The site on this DUF4830 domain-containing protein from Bacillaceae posed a mixed chemical problem. Greasy side chains lay among charged ones, and a glycine-containing loop offered backbone groups that a partner would have to meet in the right geometry.

Target sequence: MQRILEDKGYDELSYEGERTRTYTISDLTKLPAKQDWAVQSIEPEPYLNKEIHLVRFFVKGHPLDNEFQEGKISVTVMMWNREVIGGTSFPYSKHNDMLGGSYSLDGKTSEEIQSK

Starting 68-residue minibinder: RSALERIARRNRLLFFSSPELLPVLRRELPGYTVEVIDDFRAGPLADPPFGNPDRTIYVARVTPRAAQ

Backbone model:
């Protein structure tokens, strides 16, 4: 787990917890799951109805670091069968306010990922 | 150029947690149309325990006016 953050050069500030989620086809039509999957480079269908592990950290050294002064970046690592399959990230203010788009684990938008 | 404009340029949808931000977004992004198209509760996968539990997240579509 921490190896993925270290490999990307992200400094872990805190471990925020782990949860599981099972996605159905209906979930993919609704927010936030629709956008969470839209920023992944993999297709969601092979992972539907499977127990996906979501592990969240706050980090520094992330591409989104400059979005807010004194903020922090949340990353959520998506795992299946002990493998990292994707993730998301989001910038938070120092007061935990949310304002931003949908971003992959590495801070890329769906448009940036879909660029061929 | 503000951080808001940088974010709007990269994204077609903005997510925000404070409804008071909508008029700010419209004022600070005069080159964009900002339309709230959805909202959802920040459920166990979006925020708790990963953040602020049980708050509404608003979703706005941002569209450059220069496209008109």
């Amino acid at each position: 787990m921490q190896r993925i953050l270290e490999d990307k050069g992200y400094d872990e500030l805190s471990y925020e917890g782990e949860r599981t989620r099972t996605y159905t086809i209906s979930d993919l039509t609704k927010l936030p799951a629709k956008q969470d999957w839209a920023v992944q480079s993999i297709e969601p269908e092979p992972y539907l109805n499977k127990e996906i592990h979501l592990v969240r950290f706050f980090v520094k050294g992330h591409p989104l670091d400059n979005e807010f002064q004194e903020g922090k970046i949340s990353v959520t690592v998506m795992m299946w069968n002990r493998e990292v399959i994707g993730g998301t990230s989001f910038p938070y203010s120092k007061h935990n306010d949310m304002l931003g788009g949908s971003y992959s684990l590495d801070g890329k938008t769906s448009e940036e990922i879909q660029s061929k | 150029r503000s951080a808001l404009e940088r974010i709007a340029r990269r994204n077609r949808l903005l997510f925000f947690s404070s409804p008071e931000l909508l008029p700010v977004l419209r004022r600070e992004l005069p080159g964009y149309t900002v339309e709230v198209i959805d909202d959802f509760r920040a459920g166990p996968l979006a925020d708790p325990p990963f953040g602020n539990p049980d708050r509404t997240i608003y979703v706005a579509r941002v569209t450059p006016r220069a496209a008109q």

At the start, the binder's first strand and the residue following it paired with the target loop from Met98 to Gly100. Its first helix ended near target Glu111 and Glu112, and a long binder loop lay beside target Arg19 and Arg56. All structures and effects described here came from comparing computed models, and none was measured. Each variant was built on, and judged against, the best design so far, called the incumbent.

Changing phenylalanine 15 to tyrosine, in the first strand, was predicted to leave binding about the same. The ring still lay against target Phe90 and Gly101 and kept its backbone pairing with Gly100, while packing on Gln35 gave way to a hydrogen bond. The hydroxyl seemed tolerated but unprofitable, and phenylalanine stayed.

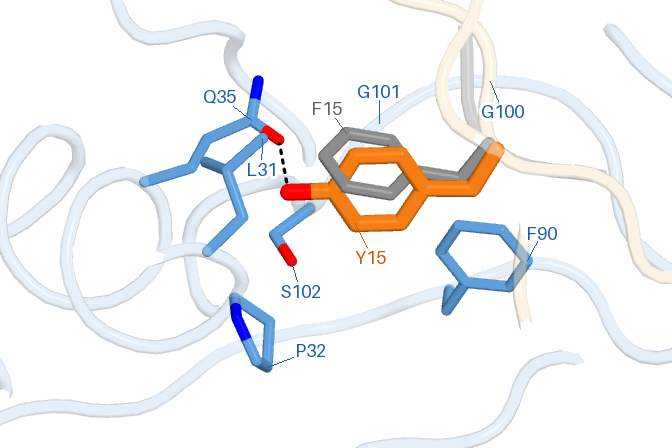
Phenylalanine 15 to tyrosine near target Gln35, Phe90 and Gly101, with the old side chain gray, the new one orange and target residues blue. Dashes in these pictures mark polar contacts in a single prediction; the text follows the consensus of the predictions, so the two can differ.

Substituting arginine 12 to tryptophan, in the loop before that strand, was predicted to impair binding. Arginine had rested against target Glu111 and formed a salt bridge, which a neutral indole cannot do. The variant could not be placed reliably, so its contacts remained unknown.

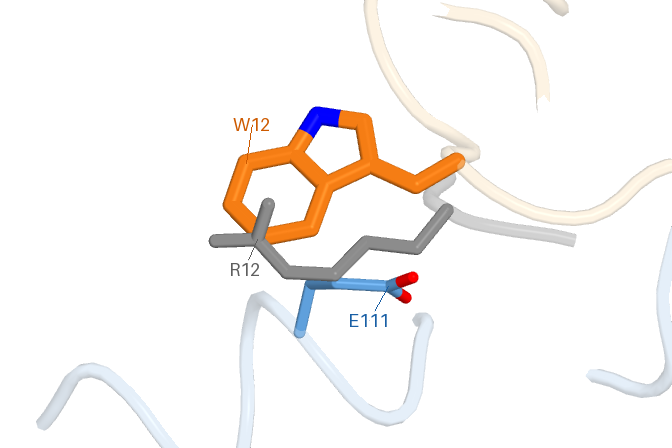
Arginine 12 to tryptophan, with target Glu111.

The next variant combined leucine 13 to glutamine, serine 17 to alanine and arginine 55 to serine, and its predicted binding was impaired. First-strand Leu13 had packed on target Gln35, whereas glutamine only grazed Gly101. In the binder's loops, Ala17 lost serine's hydrogen bonds to the target Met98 backbone, and Ser55 lost arginine's packing on that residue. Any of these losses could have been responsible.

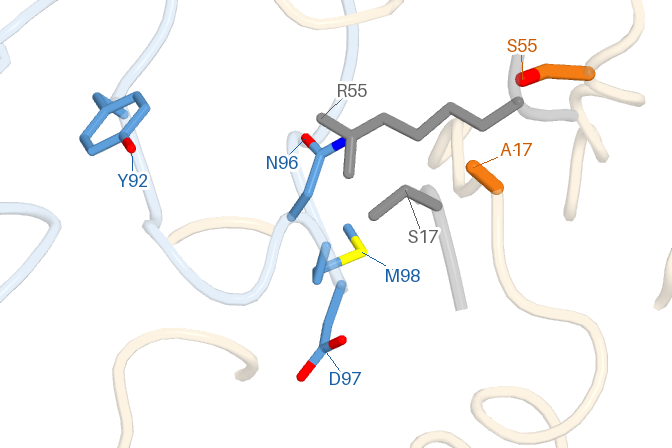
Serine 17 to alanine and arginine 55 to serine, near target Asn96, Asp97 and Met98.

Arginine 55 to glutamine, alone, had no clear predicted effect. Packing on target Met98 was exchanged for a hydrogen bond to Asn96, suggesting that this loop position did not require a charge. The incumbent was retained.

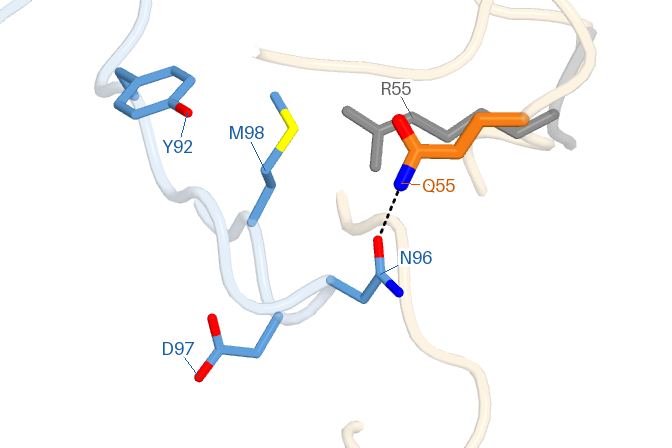
Arginine 55 to glutamine, near target Asn96 and Met98.

Predicted binding also held level with valine 59 to threonine, in the third strand. Both side chains packed on target Leu31, probably because their branched shapes are so alike. Valine remained.

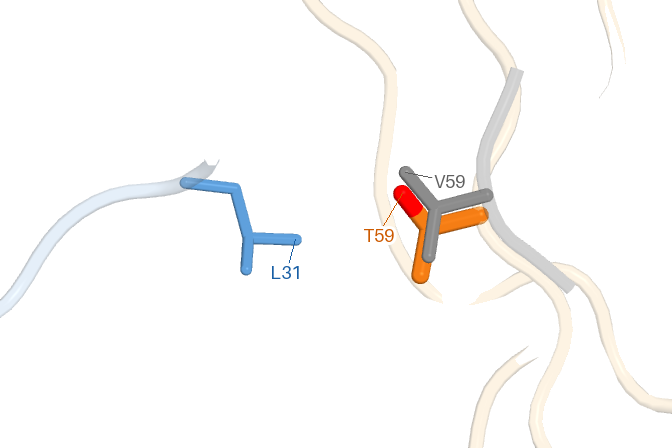
Valine 59 to threonine, beside target Leu31.

Arginine 12 to tyrosine was predicted to impair binding severely. Once more the cation that had paired with target Glu111 was gone, and the model found no dependable arrangement. Both aromatic replacements thus suggested that this acidic spot favored a flexible, positive side chain.

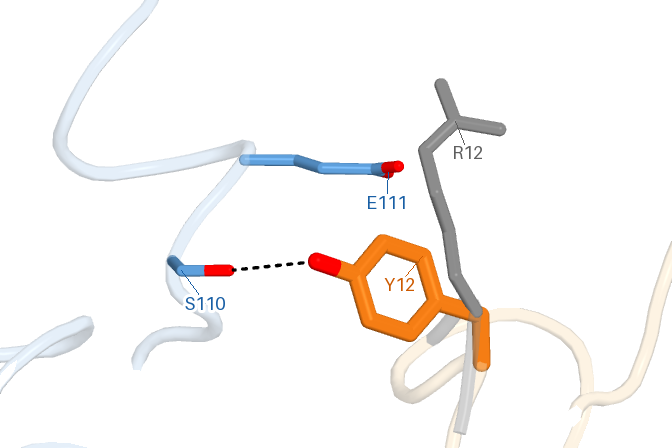
Arginine 12 to tyrosine, with target Ser110 and Glu111.

With phenylalanine 16 to histidine, in the first strand, the model predicted impaired binding. Phenylalanine had packed on target Leu99, while histidine met Met98 instead, and binder Phe50 lost contact with target Arg56. A smaller, more polar ring may have suited this greasy patch less well.

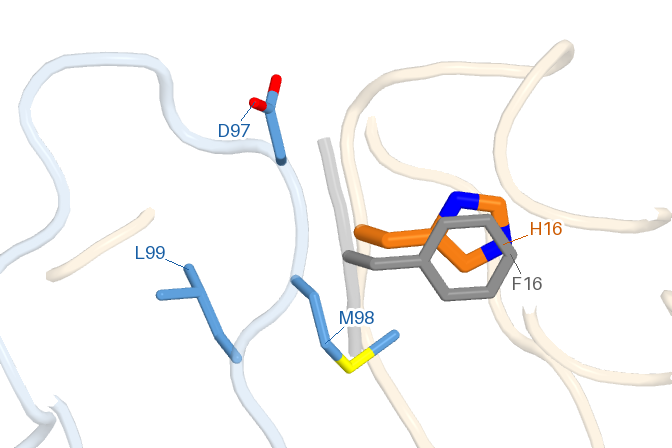
Phenylalanine 16 to histidine, near target Met98 and Leu99.

Proline 44 to glutamate, in the long loop, was predicted to improve binding, and this variant became the incumbent. Proline had only brushed target Arg19. Glutamate packed on target Pro32 and hydrogen-bonded through its own backbone to Arg21, while binder Ile7, Leu14 and Leu45 gained packing. No salt bridge appeared, so freeing the backbone from proline's ring may have mattered more than adding charge.

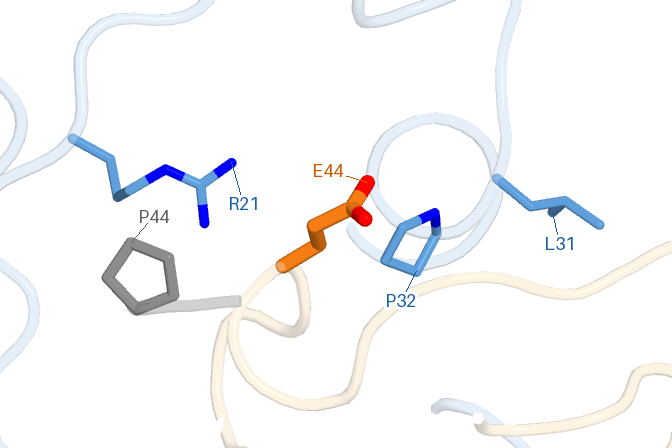
Proline 44 to glutamate near target Arg21, Leu31 and Pro32, with the old binder laid onto the new pose.

Together, leucine 14 to isoleucine, phenylalanine 16 to methionine and serine 17 to valine were predicted to impair binding greatly. Along the first strand, position 14 moved from target Gly100 to Leu31, and Met16 took over the backbone pairing with Gly100 from binder Phe15. Val17 packed on target Leu99, leaving binder Ser18 to pair with Met98. The strand appeared to have slipped by one residue, though no single substitution could be blamed.

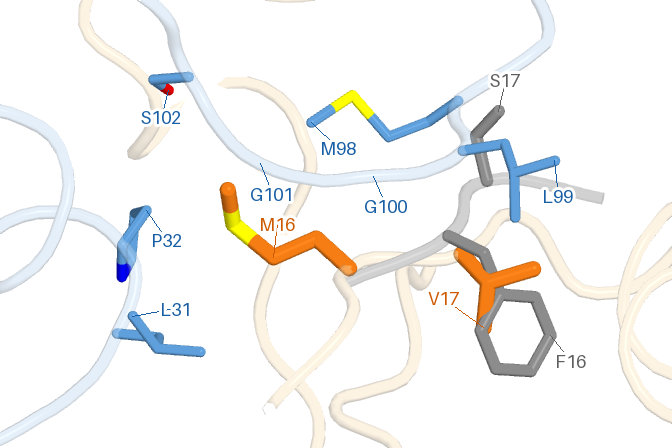
Phenylalanine 16 to methionine and serine 17 to valine near target Met98 through Ser102, with the old binder laid onto the new pose.

Replacing aspartate 47 with asparagine improved predicted binding and gave a new incumbent. In the long loop, aspartate had formed a salt bridge with target Arg56 and hydrogen bonds with Ser74 and Thr76. Asparagine hydrogen-bonded to the same residues, reached the Ser74 backbone and packed on Val75. An amide can donate as well as accept hydrogen bonds, which may have offset the lost charge in this setting.

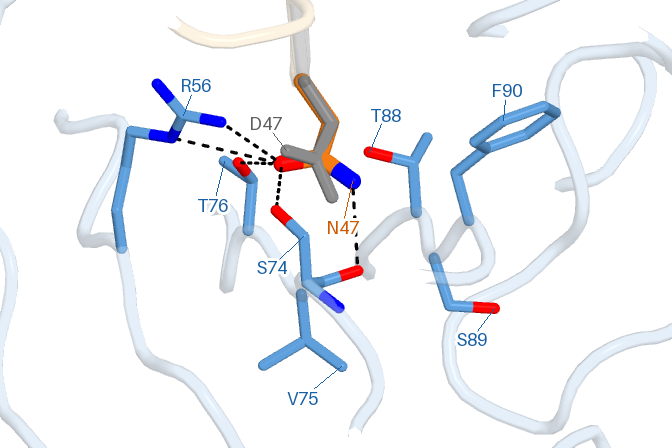
Aspartate 47 to asparagine, among target Arg56, Ser74, Val75 and Thr76.

A variant carrying phenylalanine 16 to leucine, serine 17 to threonine and arginine 55 to glutamine was predicted to impair binding sharply. Leu16 paired with the target Gly100 backbone, Thr17 lost serine's hydrogen bonds to Met98, and Gln55 kept only faint contact with Asn96. Since Gln55 had been neutral earlier, suspicion fell on positions 16 and 17, where the strand again seemed displaced.

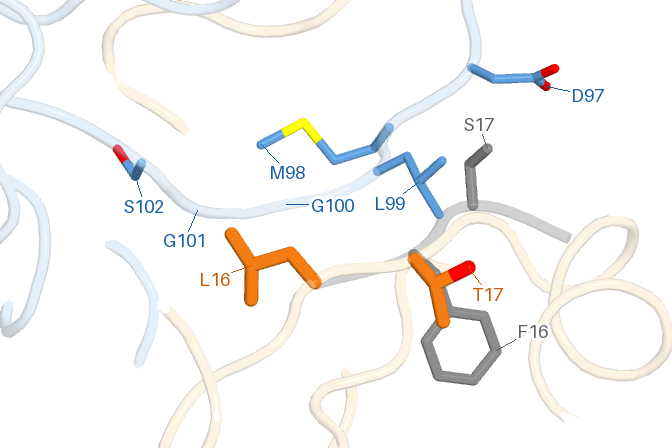
Phenylalanine 16 to leucine and serine 17 to threonine, along target Asp97 through Ser102.

Aspartate 38 to asparagine, in the second strand, made little difference to predicted binding and was not kept. Either residue merely skirted target Leu31, consistent with a peripheral position.

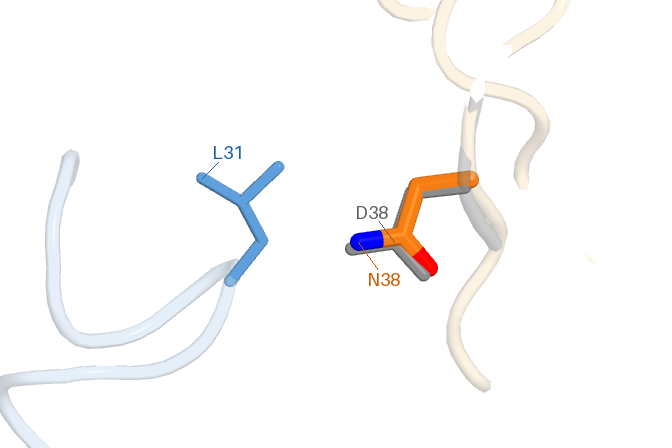
Aspartate 38 to asparagine, near target Leu31.

In the first helix, alanine 3 to arginine was predicted to improve binding and joined the incumbent. Alanine had made no lasting contact, whereas arginine reached target Phe68. Its long side chain plausibly offered the aromatic ring a surface that a methyl group could not.

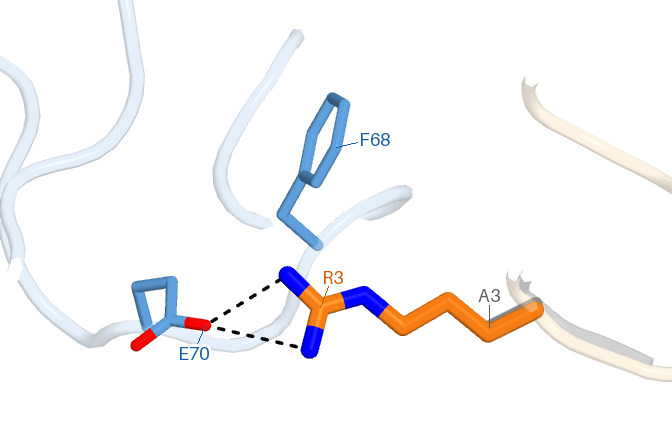
Alanine 3 to arginine, near target Phe68 and Glu70.

For asparagine 11 to arginine, in the loop after that helix, the prediction was impaired binding. Asparagine had hydrogen-bonded to target Tyr103. Arginine spread over Gly100, Gly101, Tyr103 and Thr109 and bonded to the backbone of Gly101 and Ser102. However, binder Arg10 lost its salt bridge to target Glu67, binder Arg12 its packing on Glu111, and binder Phe15 its packing on Gln35. The local gain may have come at its neighbors' expense.

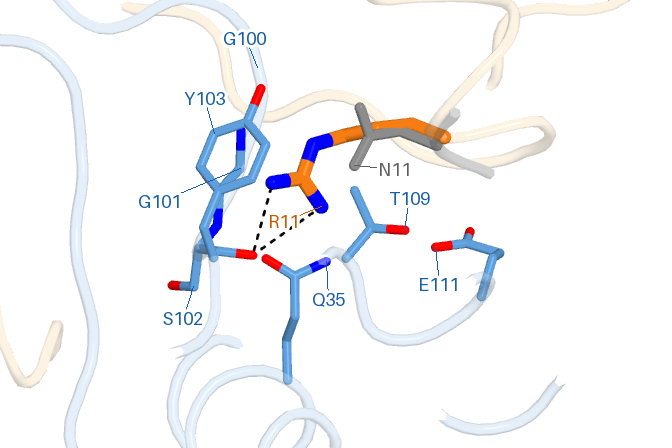
Asparagine 11 to arginine, near target Gly100 through Tyr103 and Thr109.

Asparagine 11 to arginine, combined with alanine 46 to valine and asparagine 47 to aspartate, was predicted to improve binding, and all three were carried forward. Arg11 made the same contacts as before, and Asp47 restored the salt bridge to target Arg56. Where alanine had packed only on target Asp36, Val46 also packed on Thr76, Met78 and Thr88. The other two residues had each fared worse than asparagine in single comparisons, so better filling of this pocket was an attractive explanation. Valine was never tested alone, however, and the substitutions may have depended on one another.

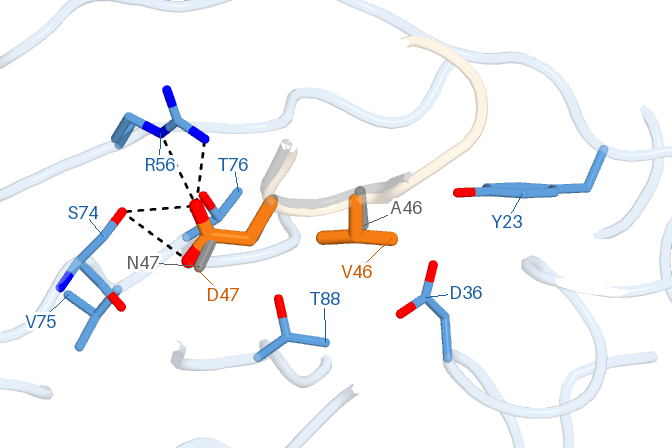
Asparagine 47 to aspartate and alanine 46 to valine, among target Asp36, Arg56, Ser74, Thr76 and Thr88.

A large impairment of binding was predicted for phenylalanine 40 to arginine, in the second strand. The ring had covered target Leu31 and Pro32, while arginine scarcely reached Leu31. Binder Glu44 also left target Pro32, and binder Val46 lost contact with Met78. A charged group seemed a poor cover for this hydrophobic patch, and the change apparently unsettled the adjoining loop.

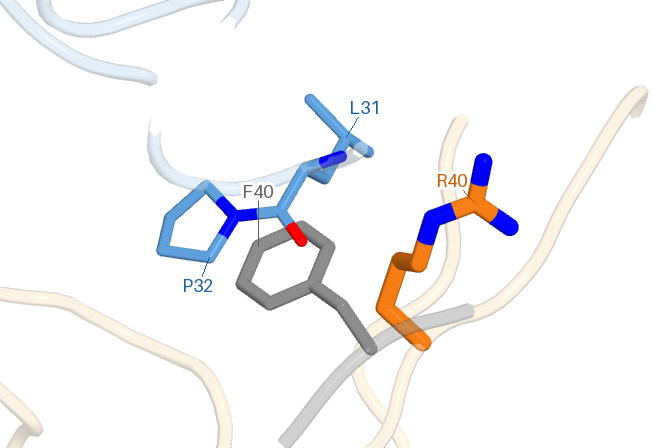
Phenylalanine 40 to arginine, beside target Leu31 and Pro32.

Valine 46 to isoleucine left predicted binding essentially unchanged. The larger side chain kept valine's contacts and extended to target Tyr23 and Leu54, so the pocket apparently had room for it without rewarding it. Valine was retained.

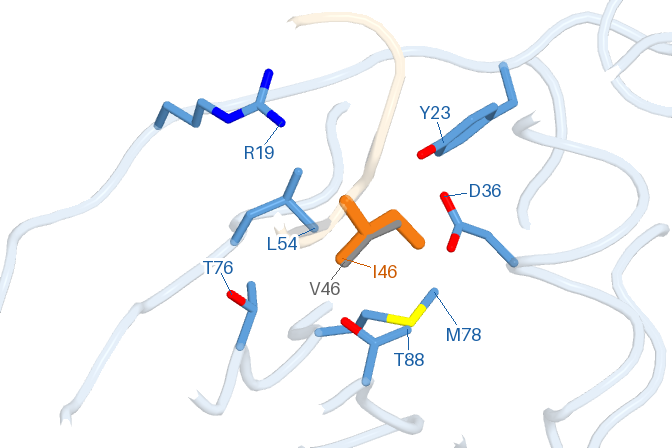
Valine 46 to isoleucine, among target Tyr23, Asp36, Leu54, Thr76, Met78 and Thr88.

The best design overall carried alanine 3 to arginine, asparagine 11 to arginine, proline 44 to glutamate and alanine 46 to valine, with Asp47 restored. Its interface was modelled with confidence, and its predicted binding was much improved over the start.

Final sequence: RSRLERIARRRRLLFFSSPELLPVLRRELPGYTVEVIDDFRAGELVDPPFGNPDRTIYVARVTPRAAQ

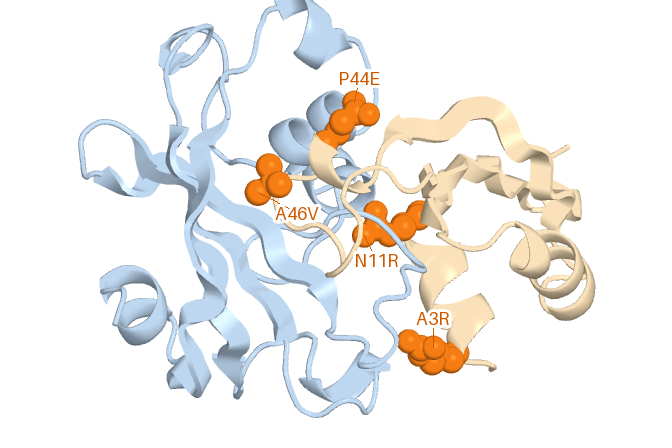
The final complex, with the target pale blue, the binder pale orange and side chains that differ from the start as orange spheres.

The predictions favored a binder that paired its backbone with target Met98 and Gly100, using an aromatic residue at binder position 15, phenylalanine at 16 and serine at 17. They also favored Phe40 over target Leu31 and Pro32, and Arg12 beside target Glu111. In the long loop, they preferred glutamate to proline at 44, and accommodated a branched hydrophobic residue at 46 and aspartate or asparagine at 47, facing target Arg56, Ser74 and Thr76. Arginine helped at binder position 3, although Ile7 was the binder residue on target Phe68 in the final model, and Arg11 was favored only alongside other substitutions. Binder positions 38, 55 and 59 tolerated the polar replacements tried singly. The changes to avoid, by these predictions, were aromatics at 12, a positive charge at 40, and substitutions around 16 and 17 that disturbed the strand pairing, even when they brought new contacts.